Target, an actinomycete formamidopyrimidine-DNA glycosylase H2TH domain protein: MVAHLGPDLLGDDWNPHIAAGNLAANSQRPLGETLLDQKVMAGIGNVYCNELCFLSGHLPTTPVGMLADPLRLVMRAREMLWFNRSRLSRCTTGDTRPGRQLWVYGRAGQPCRRCGTLIEYDSTGRRVTYWCPSCQR

Starting design, an 86-residue minibinder: NFDFDEFEEDFDPELSERKAKVARQFLRDLEEDLPGPNLSKEELRELREEQQIEAEEMIRNHGMSPEEAEWFRRLFDAFFEYLLSQ

Folding the sequences together gives this model.
Amino acid sequence: MVAHLGPDLLGDDWNPHIAAGNLAANSQRPLGETLLDQKVMAGIGNVYCNELCFLSGHLPTTPVGMLADPLRLVMRAREMLWFNRSRLSRCTTGDTRPGRQLWVYGRAGQPCRRCGTLIEYDSTGRRVTYWCPSCQR
Amino acid sequence: NFDFDEFEEDFDPELSERKAKVARQFLRDLEEDLPGPNLSKEELRELREEQQIEAEEMIRNHGMSPEEAEWFRRLFDAFFEYLLSQ
């Protein structure tokens, strides 16, 4: 067990202000790496990390200091995980129909749902990542 | 947890490591997101059916060869047999 886990996204004592502060604390740290860090906030795995980077408009490699509104992002993460807490599948788009549930994850070569640009992926890093090169900077 | 490294013993070295990593990551991410250790057999059947559709889409989206696809399907089946045995 990690001795100093951040606020649990599904916990009864969730605190978005603490999570947002943790998210923003190291301004040069990549956004994706920071979202996955359980000391920042607990509960985000690779699927939600990719989806949250897309919704933020930033690449997973973009320094977290570029976020205009860390609080909004952590609140979006809470809403997303809460919506899915009793579901077998993970839906981030609000459209629960099969094949329509995710923005970027697993969708390499498919058109971005917002702009039509083909989704890209990278498998050379620690985890496989997916993004829209037009929507995310 | 499912042992992805043990399954790799049969991996054909001529298959793309990039495609194999995509397949492993898909199932690792799924395992990480499971709601708990006590899914019923019916819940596991439902999950398996949904995830089979997603796995087949990933095979197409990543341009997996027939050999890579067959390896992924074997990995998928091994993963779900593991879940059923818990």

The site consisted mainly of target loops bearing Leu88, Arg90, Tyr105, Gly106 and Arg127, together with strand residues such as Tyr121 and Tyr130 and a helical patch at Asn46. The binder met it with its second and third helices. All structures and binding effects were computed rather than measured, and may be mistaken. Each trial was compared with the parent sequence, the best design up to that point.

Trial 1 combined Leu30Tyr and His62Phe. Leu30, in helix 2, had only grazed target Arg90, while His62, in helix 3, had packed against target Ala108, Tyr121 and Tyr130 and hydrogen-bonded to Tyr130. The variant came out far behind in the prediction, with no reliable binding pose. Phenylalanine cannot form histidine's hydrogen bond, and tyrosine may have crowded position 30, but the two effects could not be separated.

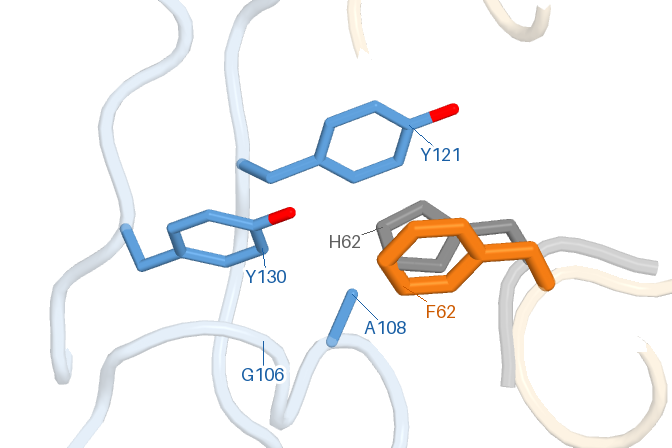
His62Phe overlaid on the parent pose near target Ala108, Tyr121 and Tyr130, with the old side chain in gray, the new one in orange and target residues in blue. These views use one predicted model apiece and draw its polar contacts as dashes; the text counts only contacts that most of the models share.

Trial 2 made the substitution Phe26Glu in helix 2, where the phenylalanine had lightly touched target Tyr105. The prediction put it far behind the parent, and no dependable pose emerged. So faint a contact hardly explained the loss. The ring may have supported the binder's own packing, a role that suits a charged side chain poorly.

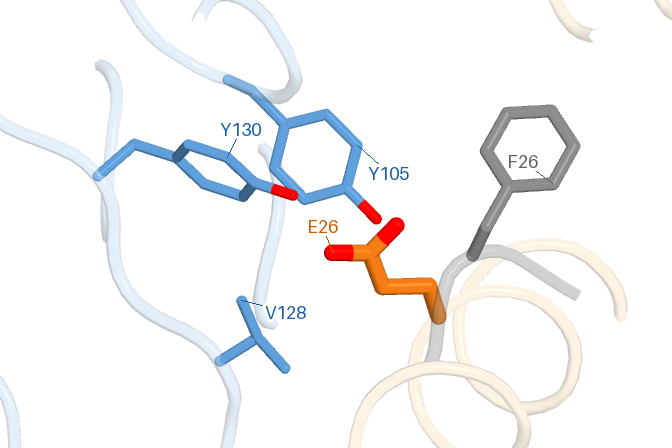
Phe26Glu overlaid on the parent pose near target Tyr105, Val128 and Tyr130.

Trial 3 paired Arg18Phe in helix 2 with Gln51Val in helix 3. The original residues had brushed target Ser123 and Arg90, respectively. This pair also fell far behind in the prediction and could not be placed with confidence. Both substitutions put hydrophobic groups beside polar target residues, and valine favors helices less than glutamine does, so either might have contributed.

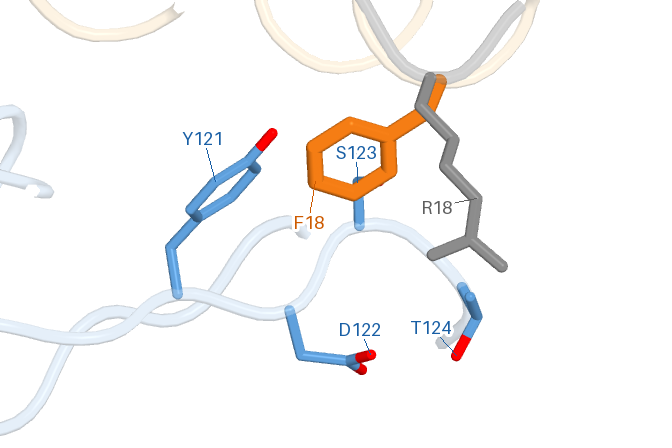
Arg18Phe overlaid on the parent pose near target Tyr121, Asp122 and Ser123.

Trial 4 tested His62Gln alone, replacing the ring that lay against target Ala108, Tyr121 and Tyr130. It came out far behind in the prediction, again without a trustworthy pose. Glutamine can form hydrogen bonds, so polarity alone was evidently insufficient. The position probably needed histidine's combination of a flat ring and a well-placed polar nitrogen.

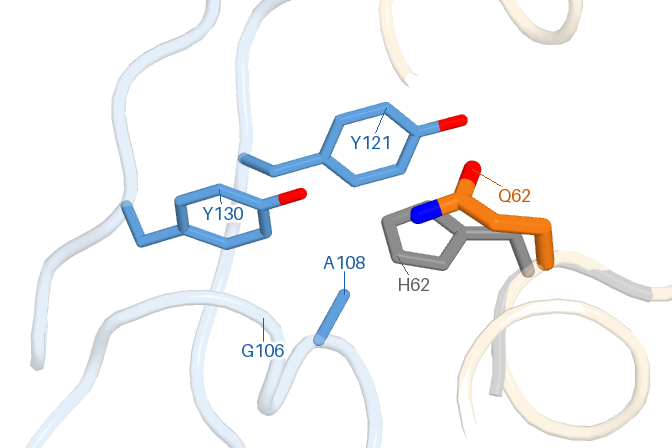
His62Gln overlaid on the parent pose near target Ala108, Tyr121 and Tyr130.

Trial 5 introduced Pro37Arg in the loop between helices 2 and 3, where proline had made no consistent target contact. The variant came out ahead in the prediction and became the parent sequence. Arg37 hydrogen-bonded to the backbone of target Arg87. Binder Leu39 also began to pack on target Leu88 and binder Gln51 to hydrogen-bond with target Ser89, while binder Asp29 lost its packing on target Val47. Removing the rigid proline may have let the loop settle against the target, with arginine supplying a long-reaching donor.

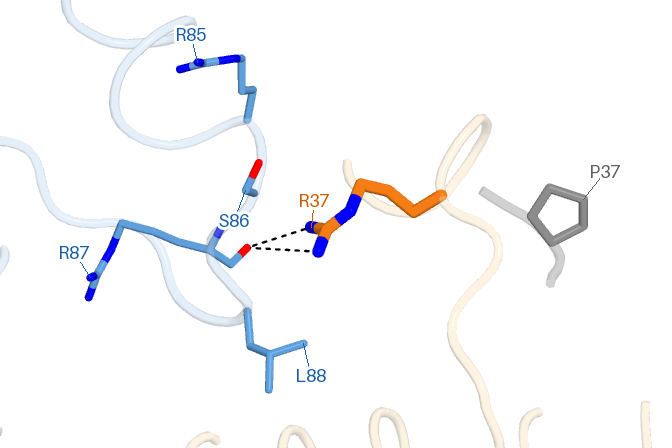
Pro37Arg near target Ser86, Arg87 and Leu88, with the earlier binder overlaid on the new pose.

Trial 6 combined Asn61Ser and His62Asn in helix 3. Asn61 had hydrogen-bonded to the target's Gly106 backbone and to Gln110, on which it also packed. His62 had retained its earlier contacts and lay against target Gly106 as well. The prediction placed the variant behind its parent. Ser61 bonded to the backbone of target Ala108 and packed on Gly109 and Gln110, but Asn62 only grazed target Ala108 and Tyr121. Elsewhere, binder Glu54 gained a backbone hydrogen bond to target Gly99, and binder Gln25 stopped packing on target Arg127. Loss of the histidine was a plausible cause, given trial 4, although Ser61 may have shared in the result.

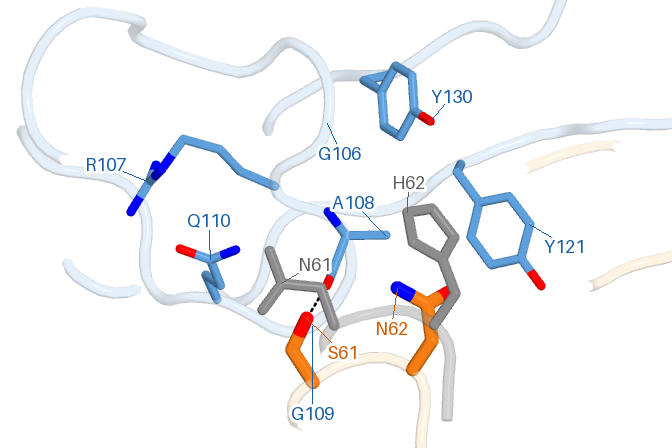
Asn61Ser and His62Asn near target Gly106, Ala108, Gln110, Tyr121 and Tyr130.

Trial 7 made Asp29Ala in helix 2 and Glu43Gln in helix 3. Asp29 had packed against and hydrogen-bonded to target Asn46 and Tyr105, whereas Glu43 had just reached target Leu88. The pair finished far behind in the prediction. Ala29 made only glancing contact with target Val47, Arg90 and Tyr105, Gln43 still skimmed Leu88, and binder Gln25 lost its packing on target Arg127. Removal of the hydrogen-bonding carboxylate at position 29 was the likelier cause, though it was not tested alone.

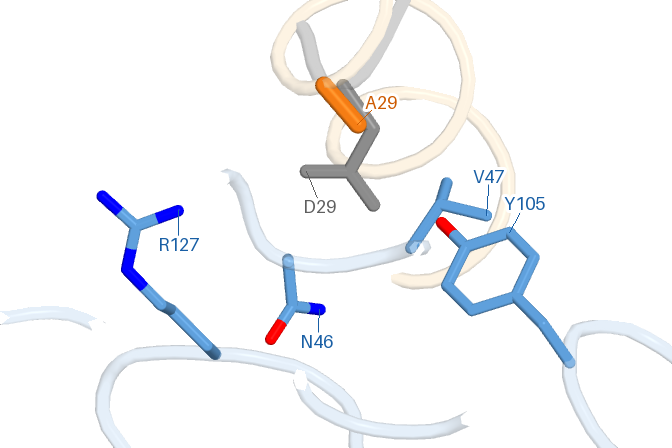
Asp29Ala near target Asn46, Val47, Tyr105 and Arg127.

Trial 8 combined Arg18Asp and Glu46Lys. Arg18 had made marginal contact with target Ser123, and Glu46, in helix 3, had packed on target Leu88. In the prediction this variant came out ahead, so both substitutions joined Arg37 in the parent sequence. Asp18 hydrogen-bonded to target Tyr121 and Ser123 and packed on Tyr121, while Lys46 preserved the Leu88 contact. A carboxylate is a good acceptor for hydroxyl groups, which suggested a benefit at position 18, but a contribution from Lys46 could not be excluded.

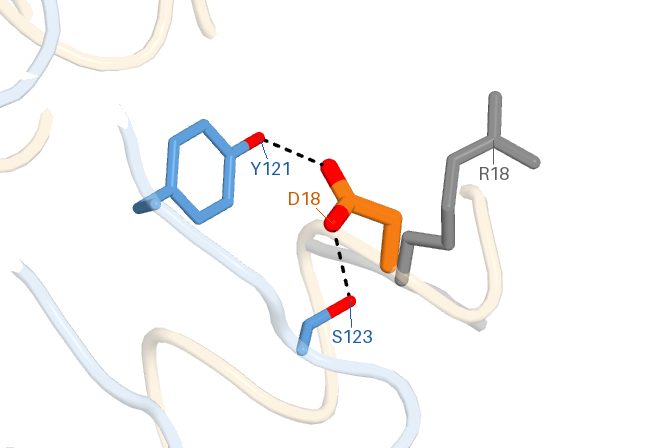
Arg18Asp near target Tyr121 and Ser123.

Trial 9 introduced Gln51Glu and Glu57Tyr, both in helix 3. Gln51 had hydrogen-bonded to target Ser89, and Glu57 had brushed target Gly99. The variant came out about level in the prediction and was not retained. Glu51 formed a salt bridge with target Arg90 in place of the Ser89 bond, and Tyr57 packed on Gly99. One polar contact had apparently been traded for another of similar value, with little added by the ring.

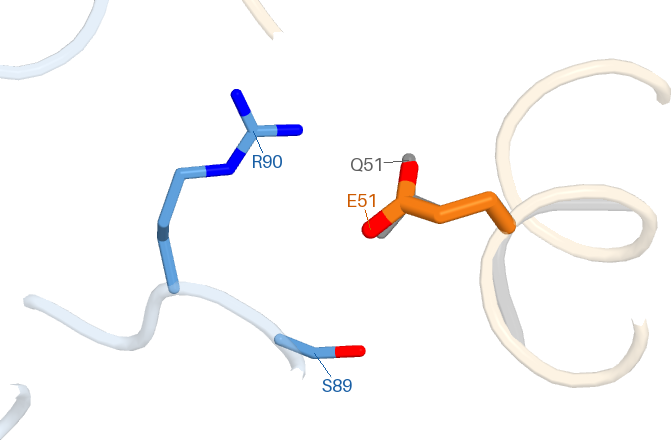
Gln51Glu near target Ser89 and Arg90.

Trial 10 tested Met58Val, shortening a helix 3 side chain that had packed on target Gly106. The prediction showed no clear difference, and the parent was kept. Val58 scarcely reached Gly106, and binder Gln25 lost its hydrogen bond to the backbone of target Val128. Neither contact appeared essential.

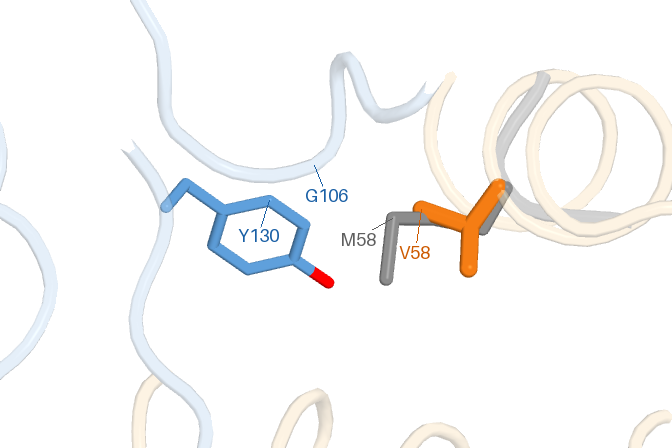
Met58Val near target Gly106 and Tyr130.

Trial 11 paired Leu30Phe with Glu54Ile in helix 3. Leu30 had grazed target Arg90, and Glu54 had grazed target Gly99. The variant trailed the parent in the prediction. Phe30 made no closer contact than leucine, and Ile54 had no regular target partner. Binder Arg37 gained a hydrogen bond to the backbone of target Leu88, but binder Leu39 and Glu43 stopped packing on that residue, and binder Gln25 lost its bond to target Val128. One or both substitutions may have shifted the binder without adding useful hydrophobic contact.

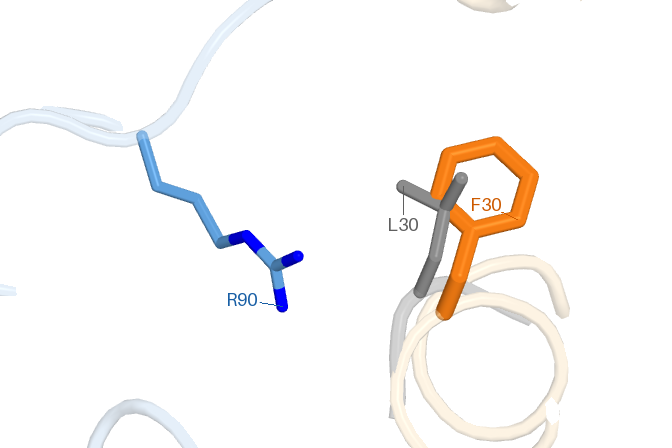
Leu30Phe near target Arg90.

Trial 12 combined Glu57Tyr, at the position skimming target Gly99, with Glu70Ala in helix 4, which had no steady target contact. Variant and parent came out roughly even in the prediction, so the parent stood. Tyr57 again packed on Gly99, binder Glu54 hydrogen-bonded to the Gly99 backbone, and Ala70 remained outside the interface. These contacts were perhaps too peripheral to matter.

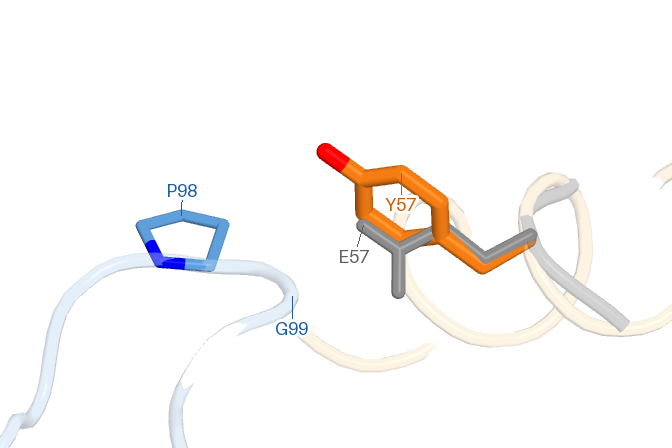
Glu57Tyr near target Pro98 and Gly99.

Trial 13 joined Phe26Tyr to Glu57Tyr, replacing residues that had lightly touched target Tyr105 and Gly99, respectively. The result was close to a tie in the prediction, and neither substitution was kept. Tyr26 still brushed Tyr105, and binder Tyr57 and Glu54 engaged Gly99 as in trial 12. Binder Asp33 lost its packing on target Arg90. Tolerance of tyrosine, but not glutamate, suggested that position 26 needed an aromatic or similarly bulky, uncharged side chain.

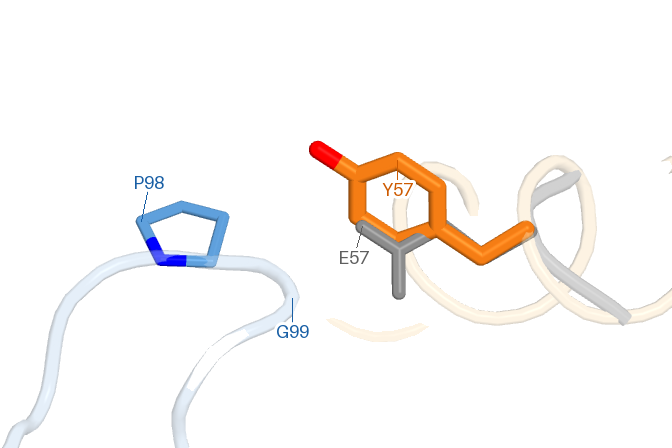
Glu57Tyr near target Pro98 and Gly99.

Trial 14 isolated Gln51Glu, replacing the amide that hydrogen-bonded to target Ser89. It came out neither ahead nor behind in the prediction and was set aside. Glu51 again formed a salt bridge with target Arg90, while binder Ile53 packed on target Pro98 and binder Glu54 bonded to the backbone of target Gly99. The cost of drawing charged groups out of water, along with the lost Ser89 bond, may have offset these gains.

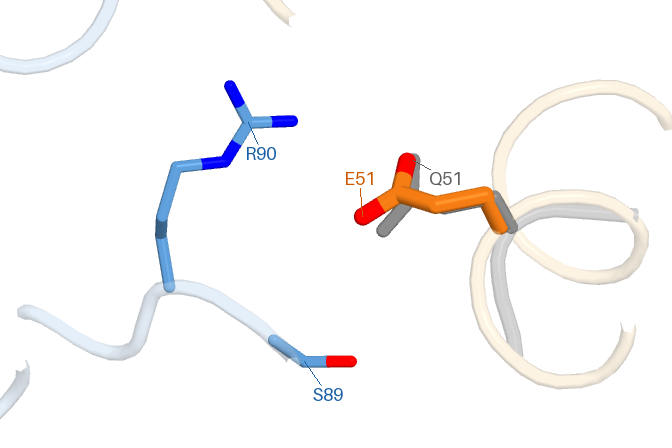
Gln51Glu near target Ser89 and Arg90.

Trial 15 combined Met58Val with Glu68Ala in helix 4. Met58 had rested on target Gly106, and Glu68 had lacked a regular target partner. The prediction left the pair on a par with the parent, which was retained. Val58 made only faint contact with Gly106, and Ala68 stayed clear of the target. As in trial 10, methionine's extra reach seemed dispensable.

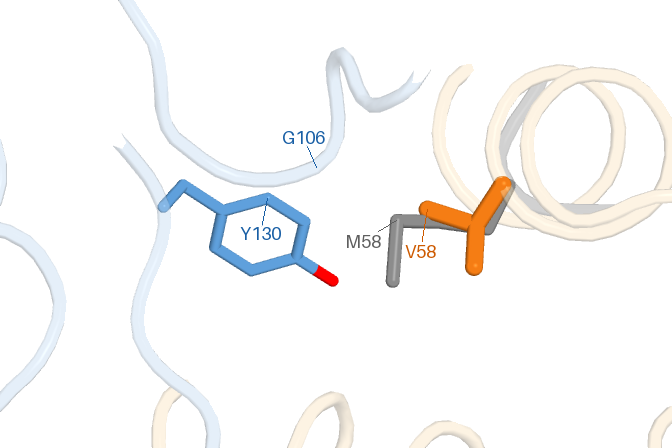
Met58Val near target Gly106 and Tyr130.

Trial 16 made Asp18Glu and Glu81Asp. Asp18 had hydrogen-bonded to target Tyr121 and Ser123 and packed on Tyr121, while Glu81, in helix 4, had no consistent target contact. The variant drew about level in the prediction and was not adopted. Glu18 kept the Tyr121 interactions but missed Ser123, and Asp81 stayed outside the interface. Binder Val22, Gln25 and His62 lost packing on target Tyr121, the hydrogen bond to target Val128 and packing on target Gly106, respectively. Either acidic residue seemed adequate at position 18, possibly because both reached Tyr121.

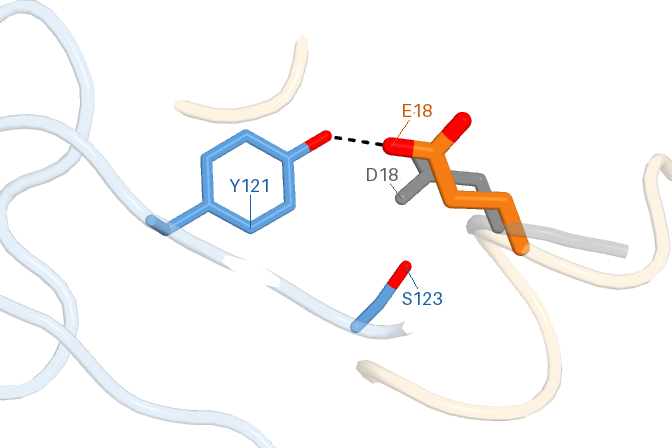
Asp18Glu near target Tyr121 and Ser123.

The best design overall was that of trial 8, carrying Arg18Asp, Pro37Arg and Glu46Lys. It came out far ahead of the starting design in the prediction, with a confidently modelled interface, although Arg37 was no longer among its steady contacts.

Final design: NFDFDEFEEDFDPELSEDKAKVARQFLRDLEEDLPGRNLSKEELRKLREEQQIEAEEMIRNHGMSPEEAEWFRRLFDAFFEYLLSQ

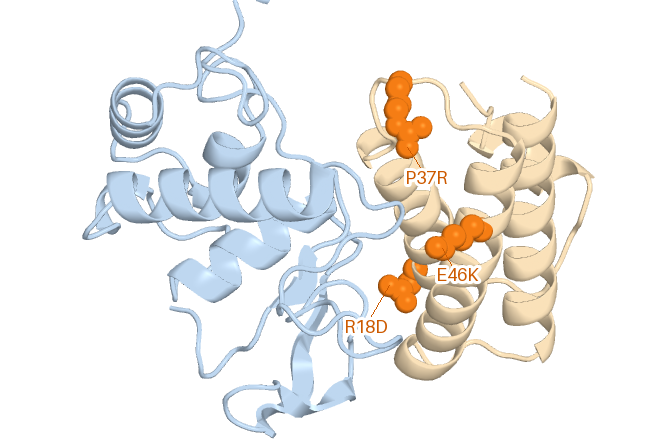
The final complex, with the target in pale blue, the binder in pale orange and the side chains that differ from the start as orange spheres.

For this target, the predictions favored a binder with histidine at position 62 against target Tyr121 and Tyr130, and an aromatic residue at position 26. Less directly, from paired substitutions, they favored aspartate at 29 for target Asn46 and Tyr105, an acidic residue at 18 for target Tyr121, and glutamine or glutamate at 51 for target Ser89 or Arg90. Arginine was preferred to proline at loop position 37, and the modelled interface surrounded target Leu88 with binder Leu39, Glu43, Lys46 and Leu47. Binder Lys21, Val22, Gln25, Glu50 and Asn61 also lined the interface, as did the salt bridges from binder Glu32 and Asp33 to target Arg127 and Arg90, though none of these residues was varied alone.

The predictions argued against replacing His62, placing glutamate at 26 or trimming Asp29 to alanine. Variants with an aromatic residue at 30, or hydrophobic residues at 18, 51 or 54, also fell behind, but only as paired substitutions. Extra contact with target Gly99, valine at 58 and the changes tried in helix 4 brought no predicted advantage.